User: The target is an acylphosphatase from a rosid plant, and the binder is a nanobody. Where do they meet?

Target sequence: MATPQASGDSSQPSQAKTVRVVIKGRVQGVFYRNWTIENATQLGLKGWVRNRRDGSVEALFSGSPDSVQEMEQRCRRGPPAAMVTGLQVFPSNEDPGTGFERKPTV

Starting nanobody: EVQLVESGGGLVQPGGSLTLSCAASGFTFRSYLMAWYRQAPGKKRELVAYIFGSGSPDYMKSVKGRFTISRDNAKNSVYLQMNSLRAEDTAVYYCAAQNQVDGTKYWGQGTLVTVSS

A model of the two together, with the target as the first chain:
């Protein structure tokens, strides 16, 4: 059953965790960014995703520690066509913004 | 028991059209990414298209604009509309499901598509 209490302080995670992730491998041209946006949105995460000109994908994830940990695990697999060879996670204090967005390539 | 059952394969002339269907059972269909793969003789199985539970799709470049993937979450089914078929589209086409939480994948048995005059 759905709870009717979604209107309270549900937008305030009690201990938000923010991480920056750099994902290496065959991860561009495989729809990684669209896949990331879909998954992060399902998990209620804020932040962004972008391609980097060095061939990696970079993202910021902010939300509950459990949701951030889950997103990190999903990123190790990626979309069906990706081949992830490395994933680096850095703690971050960056403002994640109000939603989850695609940023321009850098 | 998880089942993915493909149908709709067959012989079709170049330039023709064909619709593949995949009926799924034994798992929570809406929560799975659904995909079509194909394997031509002597070649590795390759991803053709996928579609999220939300209905958001993606395609490999060689089929974009010719193929359309769709899903009906109420019927637990995923479809591949293939238009402007070419001989190089000849392959066994496989339906696949991928759980985004644990990475579990399921595969169908395949349906043969032959594009030939």

Reply: The site combines hydrophobic loop residues of the target (Phe31, Pro80, Ala81) with helical residues, including Asn34, Trp35, Glu38 and Arg74. The nanobody covers it mainly with CDR2, with further contacts from CDR1, CDR3 and the framework. Numbering runs sequentially along each chain and follows no antibody scheme. All structures and outcomes here are computed predictions, untested by experiment.

User: Each step alters the parent, meaning the best nanobody so far. Would Val101 to Ser hurt how it sticks to the target?

Reply: No, it is predicted to help a great deal. In CDR3, Val101 only grazes the target's Glu70 and Arg74. Serine hydrogen-bonds to both, and its backbone bonds to the target's Arg77. A small polar group seems to suit this charged patch, although the binder's Leu47 loses its packing against the target's Ala81. This variant becomes the parent.

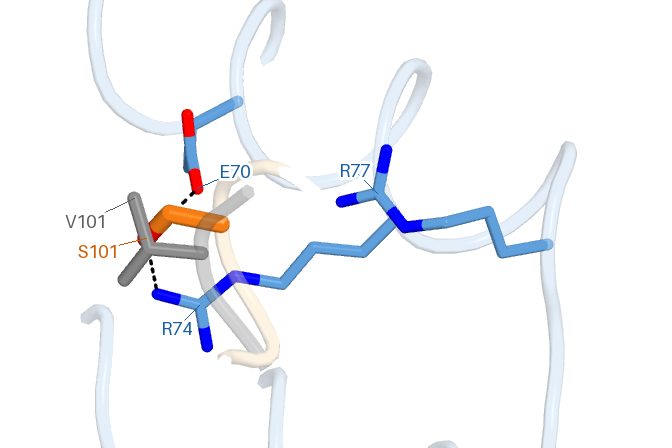
Val101 to Ser beside the target's Glu70, Arg74 and Arg77, with the old side chain gray, the new one orange and target residues blue. Only one of the repeated predictions is pictured each time, with dashes for its possible hydrogen bonds; the text goes by what most predictions agree on, which may be fewer bonds.

User: Which better describes the Ser54 to Val variant: a stronger binder than the parent, or a weaker one?

Reply: A much weaker one, by prediction. Ser54 in CDR2 hydrogen-bonds to the target's Glu38. Valine has no hydroxyl to offer that carboxylate, which may be the problem, but the variant cannot be placed reliably on the target.

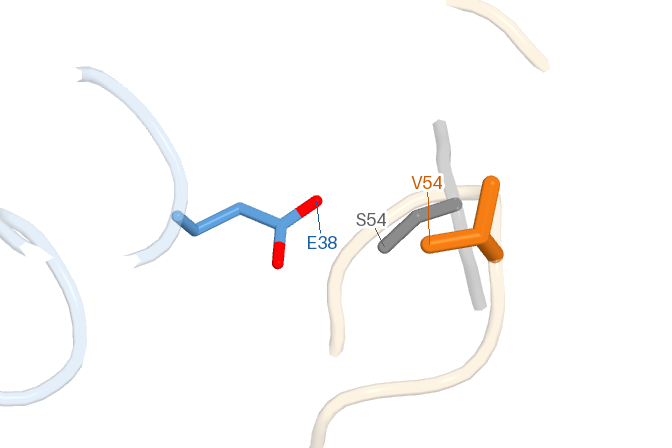
Ser54 to Val, with the target's Glu38.

User: True or false: the Tyr59 to Phe variant binds less tightly than the parent.

Reply: True, it is predicted to bind far less tightly. Either ring at this CDR2 position only brushes the target's Phe31, and the binder's Leu47 even regains its contact with the target's Ala81. The contacts don't explain the loss.

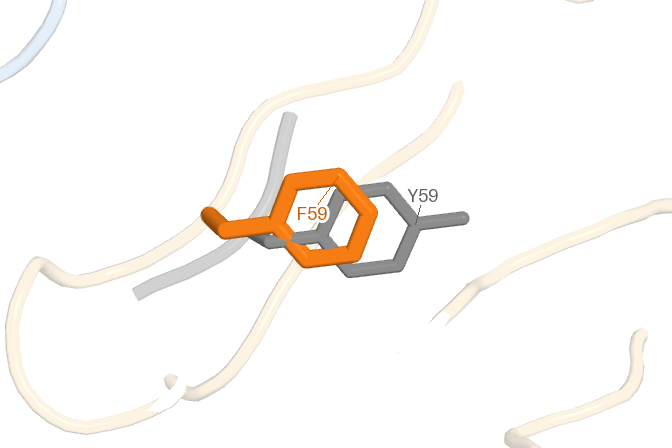
Tyr59 to Phe, with no target residue near enough to draw.

User: Rate Ser54 to Gly: helps, hurts, or neutral?

Reply: It hurts badly in the prediction, and no dependable binding arrangement emerges. Glycine removes the side chain that bonds to the target's Glu38. Since both a smaller and a larger residue fare poorly, bulk alone is an unlikely explanation.

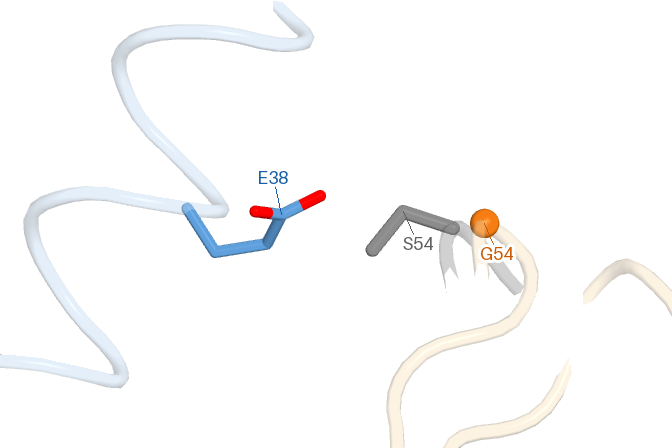
Ser54 to Gly, with the target's Glu38.

User: Can you tell me whether combining Tyr50 to Gly, Phe52 to Tyr and Tyr59 to Asp damages the interface?

Reply: Yes, binding is expected to suffer greatly. In the parent's CDR2, Tyr50 rests against the target's Phe31 and Pro80, Phe52 against its Trp35 and Glu38, and Tyr59 lies at the edge of its Phe31. The variant's placement is uncertain. Losing the ring at position 50 could be costly, but this step cannot separate the three substitutions.

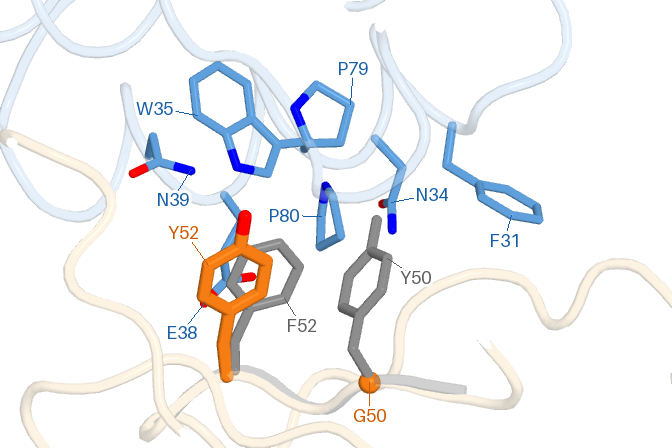
Phe52 to Tyr and Tyr50 to Gly, laid onto the parent's pose, with the target's Phe31, Trp35, Glu38 and Pro80.

User: Would Phe52 to Leu, Ser54 to Thr and Gly103 to Asp together hurt binding?

Reply: Yes, they are predicted to hurt severely. They replace the ring lying against the target's Trp35 and Glu38, add a branch to the serine that bonds to Glu38, and put a charge in CDR3 where glycine skims the target's Arg77. With no trustworthy model of the new complex, the cause stays open.

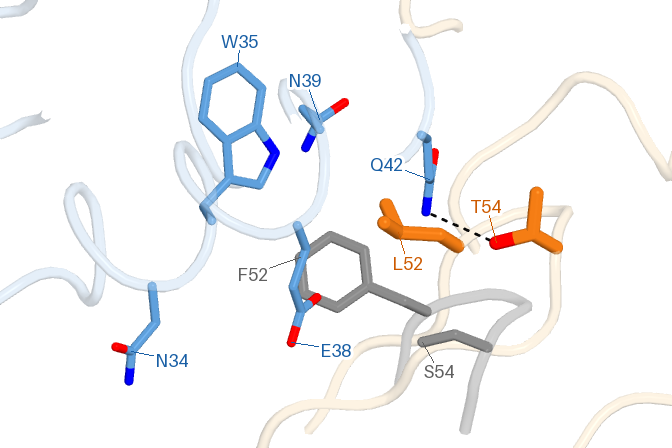
Phe52 to Leu and Ser54 to Thr, near the target's Asn34, Trp35, Glu38, Asn39 and Gln42.

User: Is the Tyr50 to Val variant a stronger binder than the parent, or a weaker one?

Reply: A weaker one, as modelled. Valine keeps contact with the target's Phe31 but no longer reaches its Pro80. Neighbouring contacts shift: the binder's Leu47 moves from Pro80 to Phe31, its Gln98 picks up Pro80, and its Ser101 loses the bond to the target's Glu70. Valine seems too short to span both target loops.

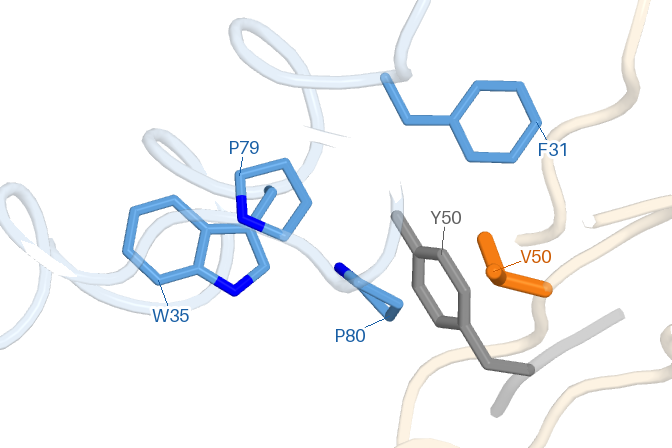
Tyr50 to Val, with the target's Phe31, Trp35, Pro79 and Pro80.

User: True or false: Tyr50 to Lys makes binding less tight.

Reply: True, and the predicted drop is large. The nanobody adopts a different pose, in which lysine forms a salt bridge with the target's Asp66 instead of packing against its Phe31 and Pro80. That hydrophobic patch is probably a poor home for a charge.

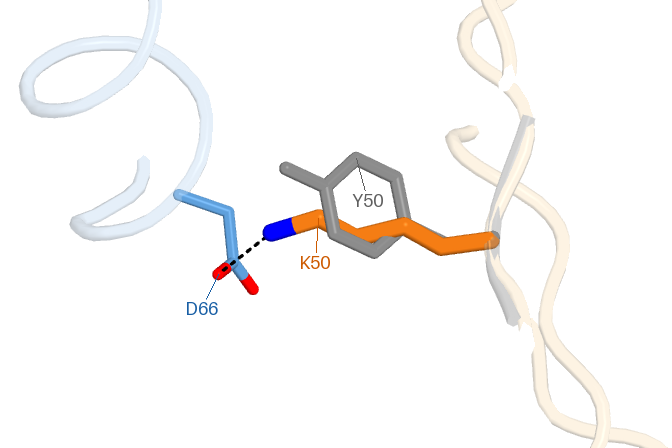
Tyr50 to Lys, with the parent laid onto the new pose, beside the target's Asp66.

User: Does Ser101 to Asp help, hurt, or make no difference?

Reply: It is predicted to hurt greatly. Serine bonds to the target's Glu70, Arg74 and Arg77, whereas the aspartate variant has no convincing fit. The two arginines might seem to invite an acid, but Glu70 could repel it. Serine's hydroxyl can both donate and accept hydrogen bonds, which may suit mixed charges better.

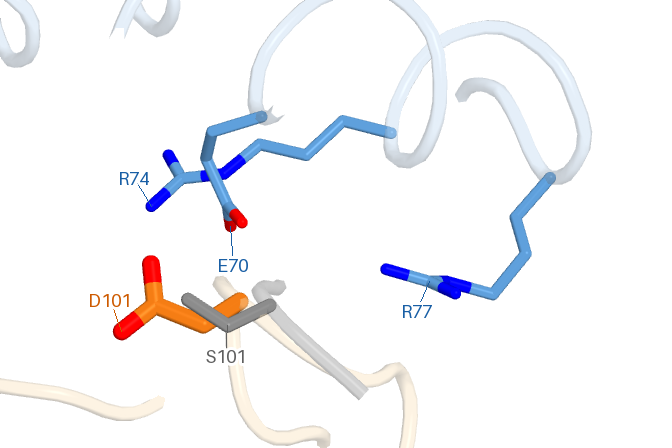
Ser101 to Asp, laid onto the parent's pose, with the target's Glu70, Arg74 and Arg77.

User: Can you tell me whether Tyr50 to Trp damages the interface?

Reply: Yes, predicted binding suffers heavily. Tryptophan still lies against the target's Phe31 and Pro80, and the binder's Leu47 gains contact with the target's Ala81, so the contacts offer no clear reason. The double ring may simply be too large to sit comfortably.

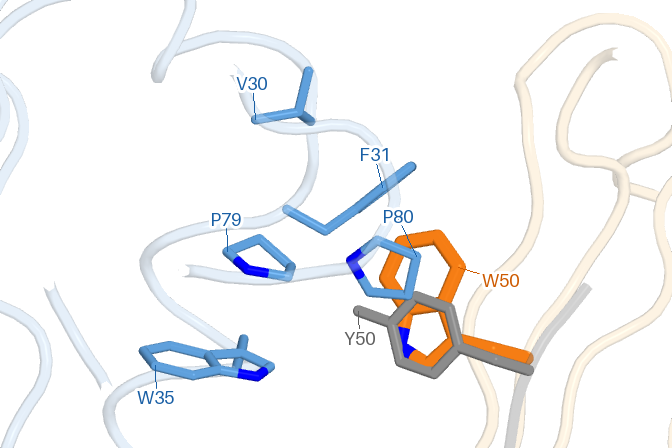
Tyr50 to Trp, among the target's Val30, Phe31, Trp35, Pro79 and Pro80.

User: Would Ser56 to Arg hurt how the nanobody sticks?

Reply: No, it is actually expected to help. Ser56 in CDR2 hardly reaches the target's Asn34 and Glu38, while the longer, positive arginine forms a salt bridge with Glu38. The gain plausibly comes from giving that acid a charged partner. This variant, with Ser101 and Arg56, becomes the parent.

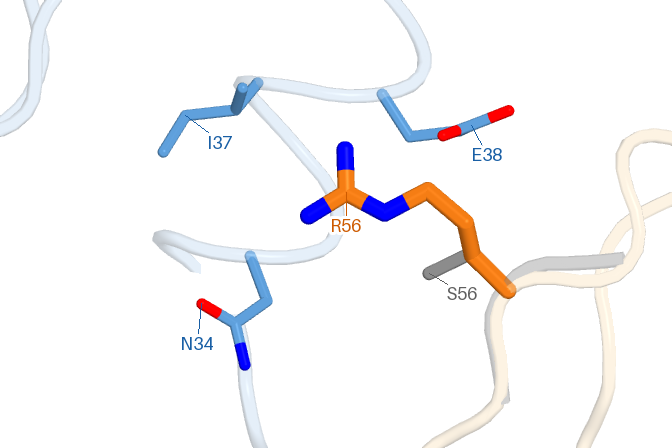
Ser56 to Arg, with the target's Asn34, Ile37 and Glu38.

User: Which describes the Asp58 to Asn variant: stronger than this parent, or weaker?

Reply: Weaker, according to the prediction. At this CDR2 position, both residues pack against the target's Phe31 and hydrogen-bond to its Asn34. However, the binder's Tyr50 loses contact with Phe31, so the cost may come through a neighbour or from the missing charge.

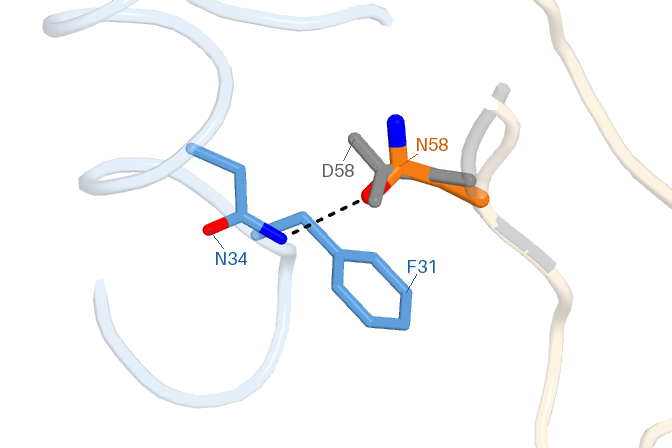
Asp58 to Asn, with the target's Phe31 and Asn34.

User: True or false: the Leu33 to Ile variant binds less tightly than the parent.

Reply: True, its computed binding is far weaker. Leu33 in CDR1 sits against the target's Pro80, while isoleucine makes only glancing contact with Pro80 and the nearby Trp35. The two are the same size, but isoleucine branches closer to the backbone, so shape appears to matter here.

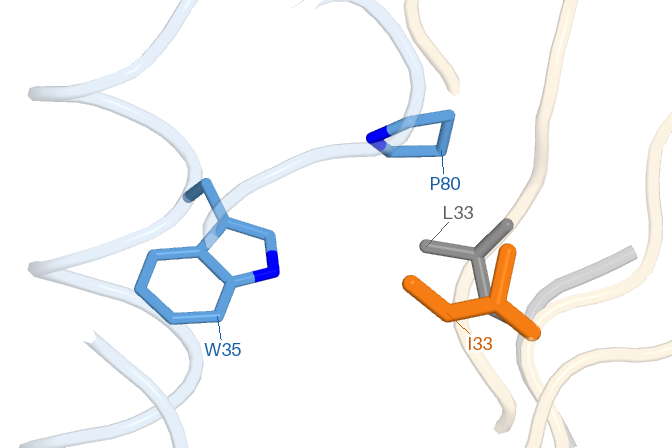
Leu33 to Ile, with the target's Trp35 and Pro80.

User: Rate Asp58 to Thr: helps, hurts, or neutral?

Reply: Hurts, by a wide predicted margin. Threonine stays against the target's Phe31 but loses the hydrogen bond to its Asn34, and the binder's Tyr50 again comes off Phe31. Asparagine keeps that bond and costs less, which suggests the bond matters.

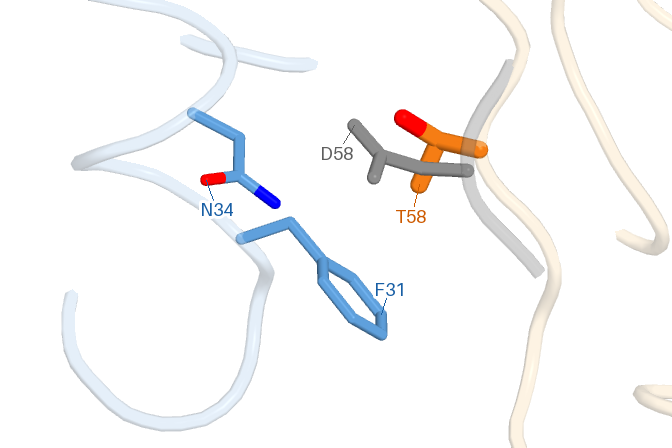
Asp58 to Thr, with the target's Phe31 and Asn34.

User: Can you say whether Asp58 to Trp damages the interface?

Reply: Yes, binding is expected to fall sharply. Tryptophan leans on the target's Asn34 but has neither aspartate's hydrogen bond to it nor the packing against the target's Phe31. Bulk seems a poor replacement for a short, well-placed polar group.

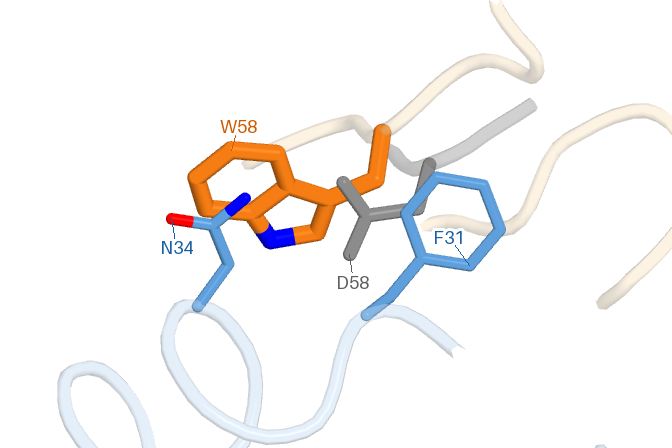
Asp58 to Trp, with the target's Phe31 and Asn34.

User: Would Tyr50 to Asp hurt binding?

Reply: Yes, it is predicted to hurt a lot. Like valine, aspartate keeps the target's Phe31 and loses its Pro80, with similar shifts nearby. In CDR3, Ser101 loses its bond to the target's Glu70, and Gln100 stops packing against the target's Arg74. A new bond from the binder's Arg56 to the target's Asn34 does not compensate. Placing a charge against a hydrophobic surface probably adds to the cost of losing the ring.

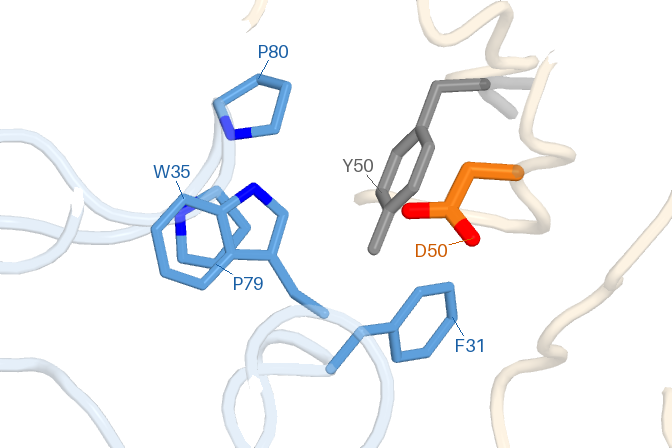
Tyr50 to Asp, with the target's Phe31, Trp35, Pro79 and Pro80.

User: Take Tyr50 to Phe, Phe52 to Tyr and Asp58 to Asn together: a stronger binder than the parent, or a weaker one?

Reply: A stronger binder, by prediction. Phe50 keeps the packing against the target's Phe31 and Pro80. Tyr52 still lies against the target's Trp35 and Glu38 and adds a hydrogen bond to the backbone of Trp35. Asn58 retains aspartate's contacts with the target's Phe31 and Asn34.

The added bond is a plausible contributor, but no variant isolates it. Asn58 alone is unfavourable, so its effect may depend on its neighbours or be outweighed by them. All three substitutions pass into the new parent.

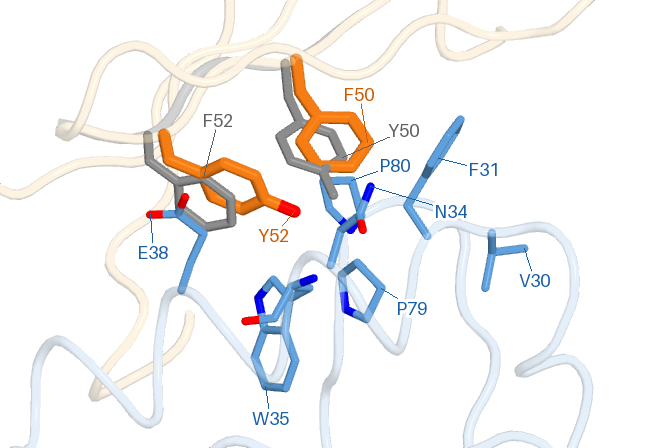
Phe52 to Tyr and Tyr50 to Phe, with the target's Phe31, Asn34, Trp35, Glu38 and Pro80.

User: True or false: combining Tyr52 to Phe, Asn58 to Asp and Gln100 to Asp gives looser binding than the parent's.

Reply: True, it is predicted to bind less tightly. Phe52 gives up the bond to the backbone of the target's Trp35, while Asp58 still contacts the target's Phe31 and Asn34. Asp100 keeps glutamine's bonds to the target's Trp35 and Arg77 but not its packing against Arg74, and Ser101 loses its bond to the target's Glu70. The binder's Tyr37 and Gln98 gain bonds to the target's backbone at Pro80 and Gly78, apparently too little to compensate. No single substitution can be blamed.

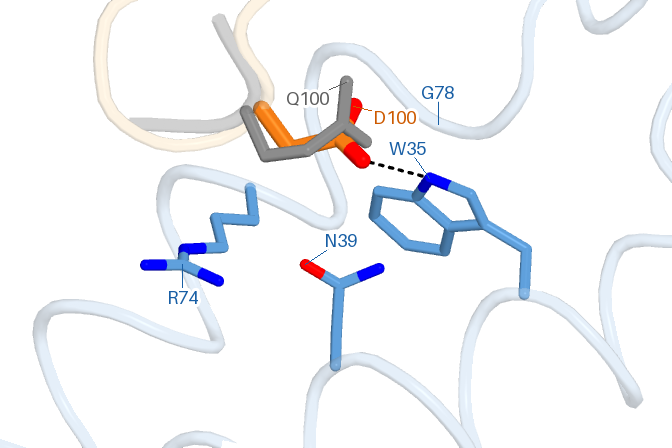
Gln100 to Asp, with the target's Trp35, Asn39, Arg74 and Gly78.

User: Which design comes out best overall?

Reply: The one carrying Val101 to Ser, Ser56 to Arg, Tyr50 to Phe, Phe52 to Tyr and Asp58 to Asn. It is predicted to bind far better than the starting nanobody, and its interface is modelled with confidence.

Its sequence is: EVQLVESGGGLVQPGGSLTLSCAASGFTFRSYLMAWYRQAPGKKRELVAFIYGSGRPNYMKSVKGRFTISRDNAKNSVYLQMNSLRAEDTAVYYCAAQNQSDGTKYWGQGTLVTVSS

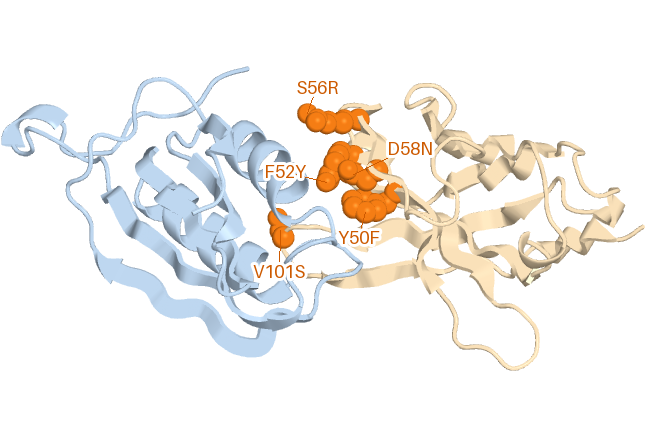
The whole final complex, with the target pale blue, the binder pale orange and the side chains that differ from the start as orange spheres.

User: So what does this target want from a binder?

Reply: Over the target's Phe31, Pro80 and Ala81, the predictions favor closely fitted hydrophobic side chains: leucines at binder positions 33 and 47, and a single aromatic ring at 50.

Along the target helix bearing Asn34, Trp35 and Glu38, they favor serine at binder position 54, aspartate or asparagine at 58 to bond with Asn34, and a ring at 52, best as tyrosine alongside Phe50 and Asn58. Arginine is favored at 56, although in the final model it packs against Glu38 without the salt bridge and sits near the target's like-charged Arg102.

At the target's Glu70, Arg74 and Arg77, they favor neutral hydrogen-bonding partners: serine at binder position 101, with glutamine retained at 100.

They argue against short, charged or oversized residues at binder position 50, valine or glycine at 54, threonine or tryptophan at 58, and aspartate at 101. Even the conservative Leu33 to Ile and Tyr59 to Phe carry large predicted costs, so chemical similarity alone does not make a substitution safe.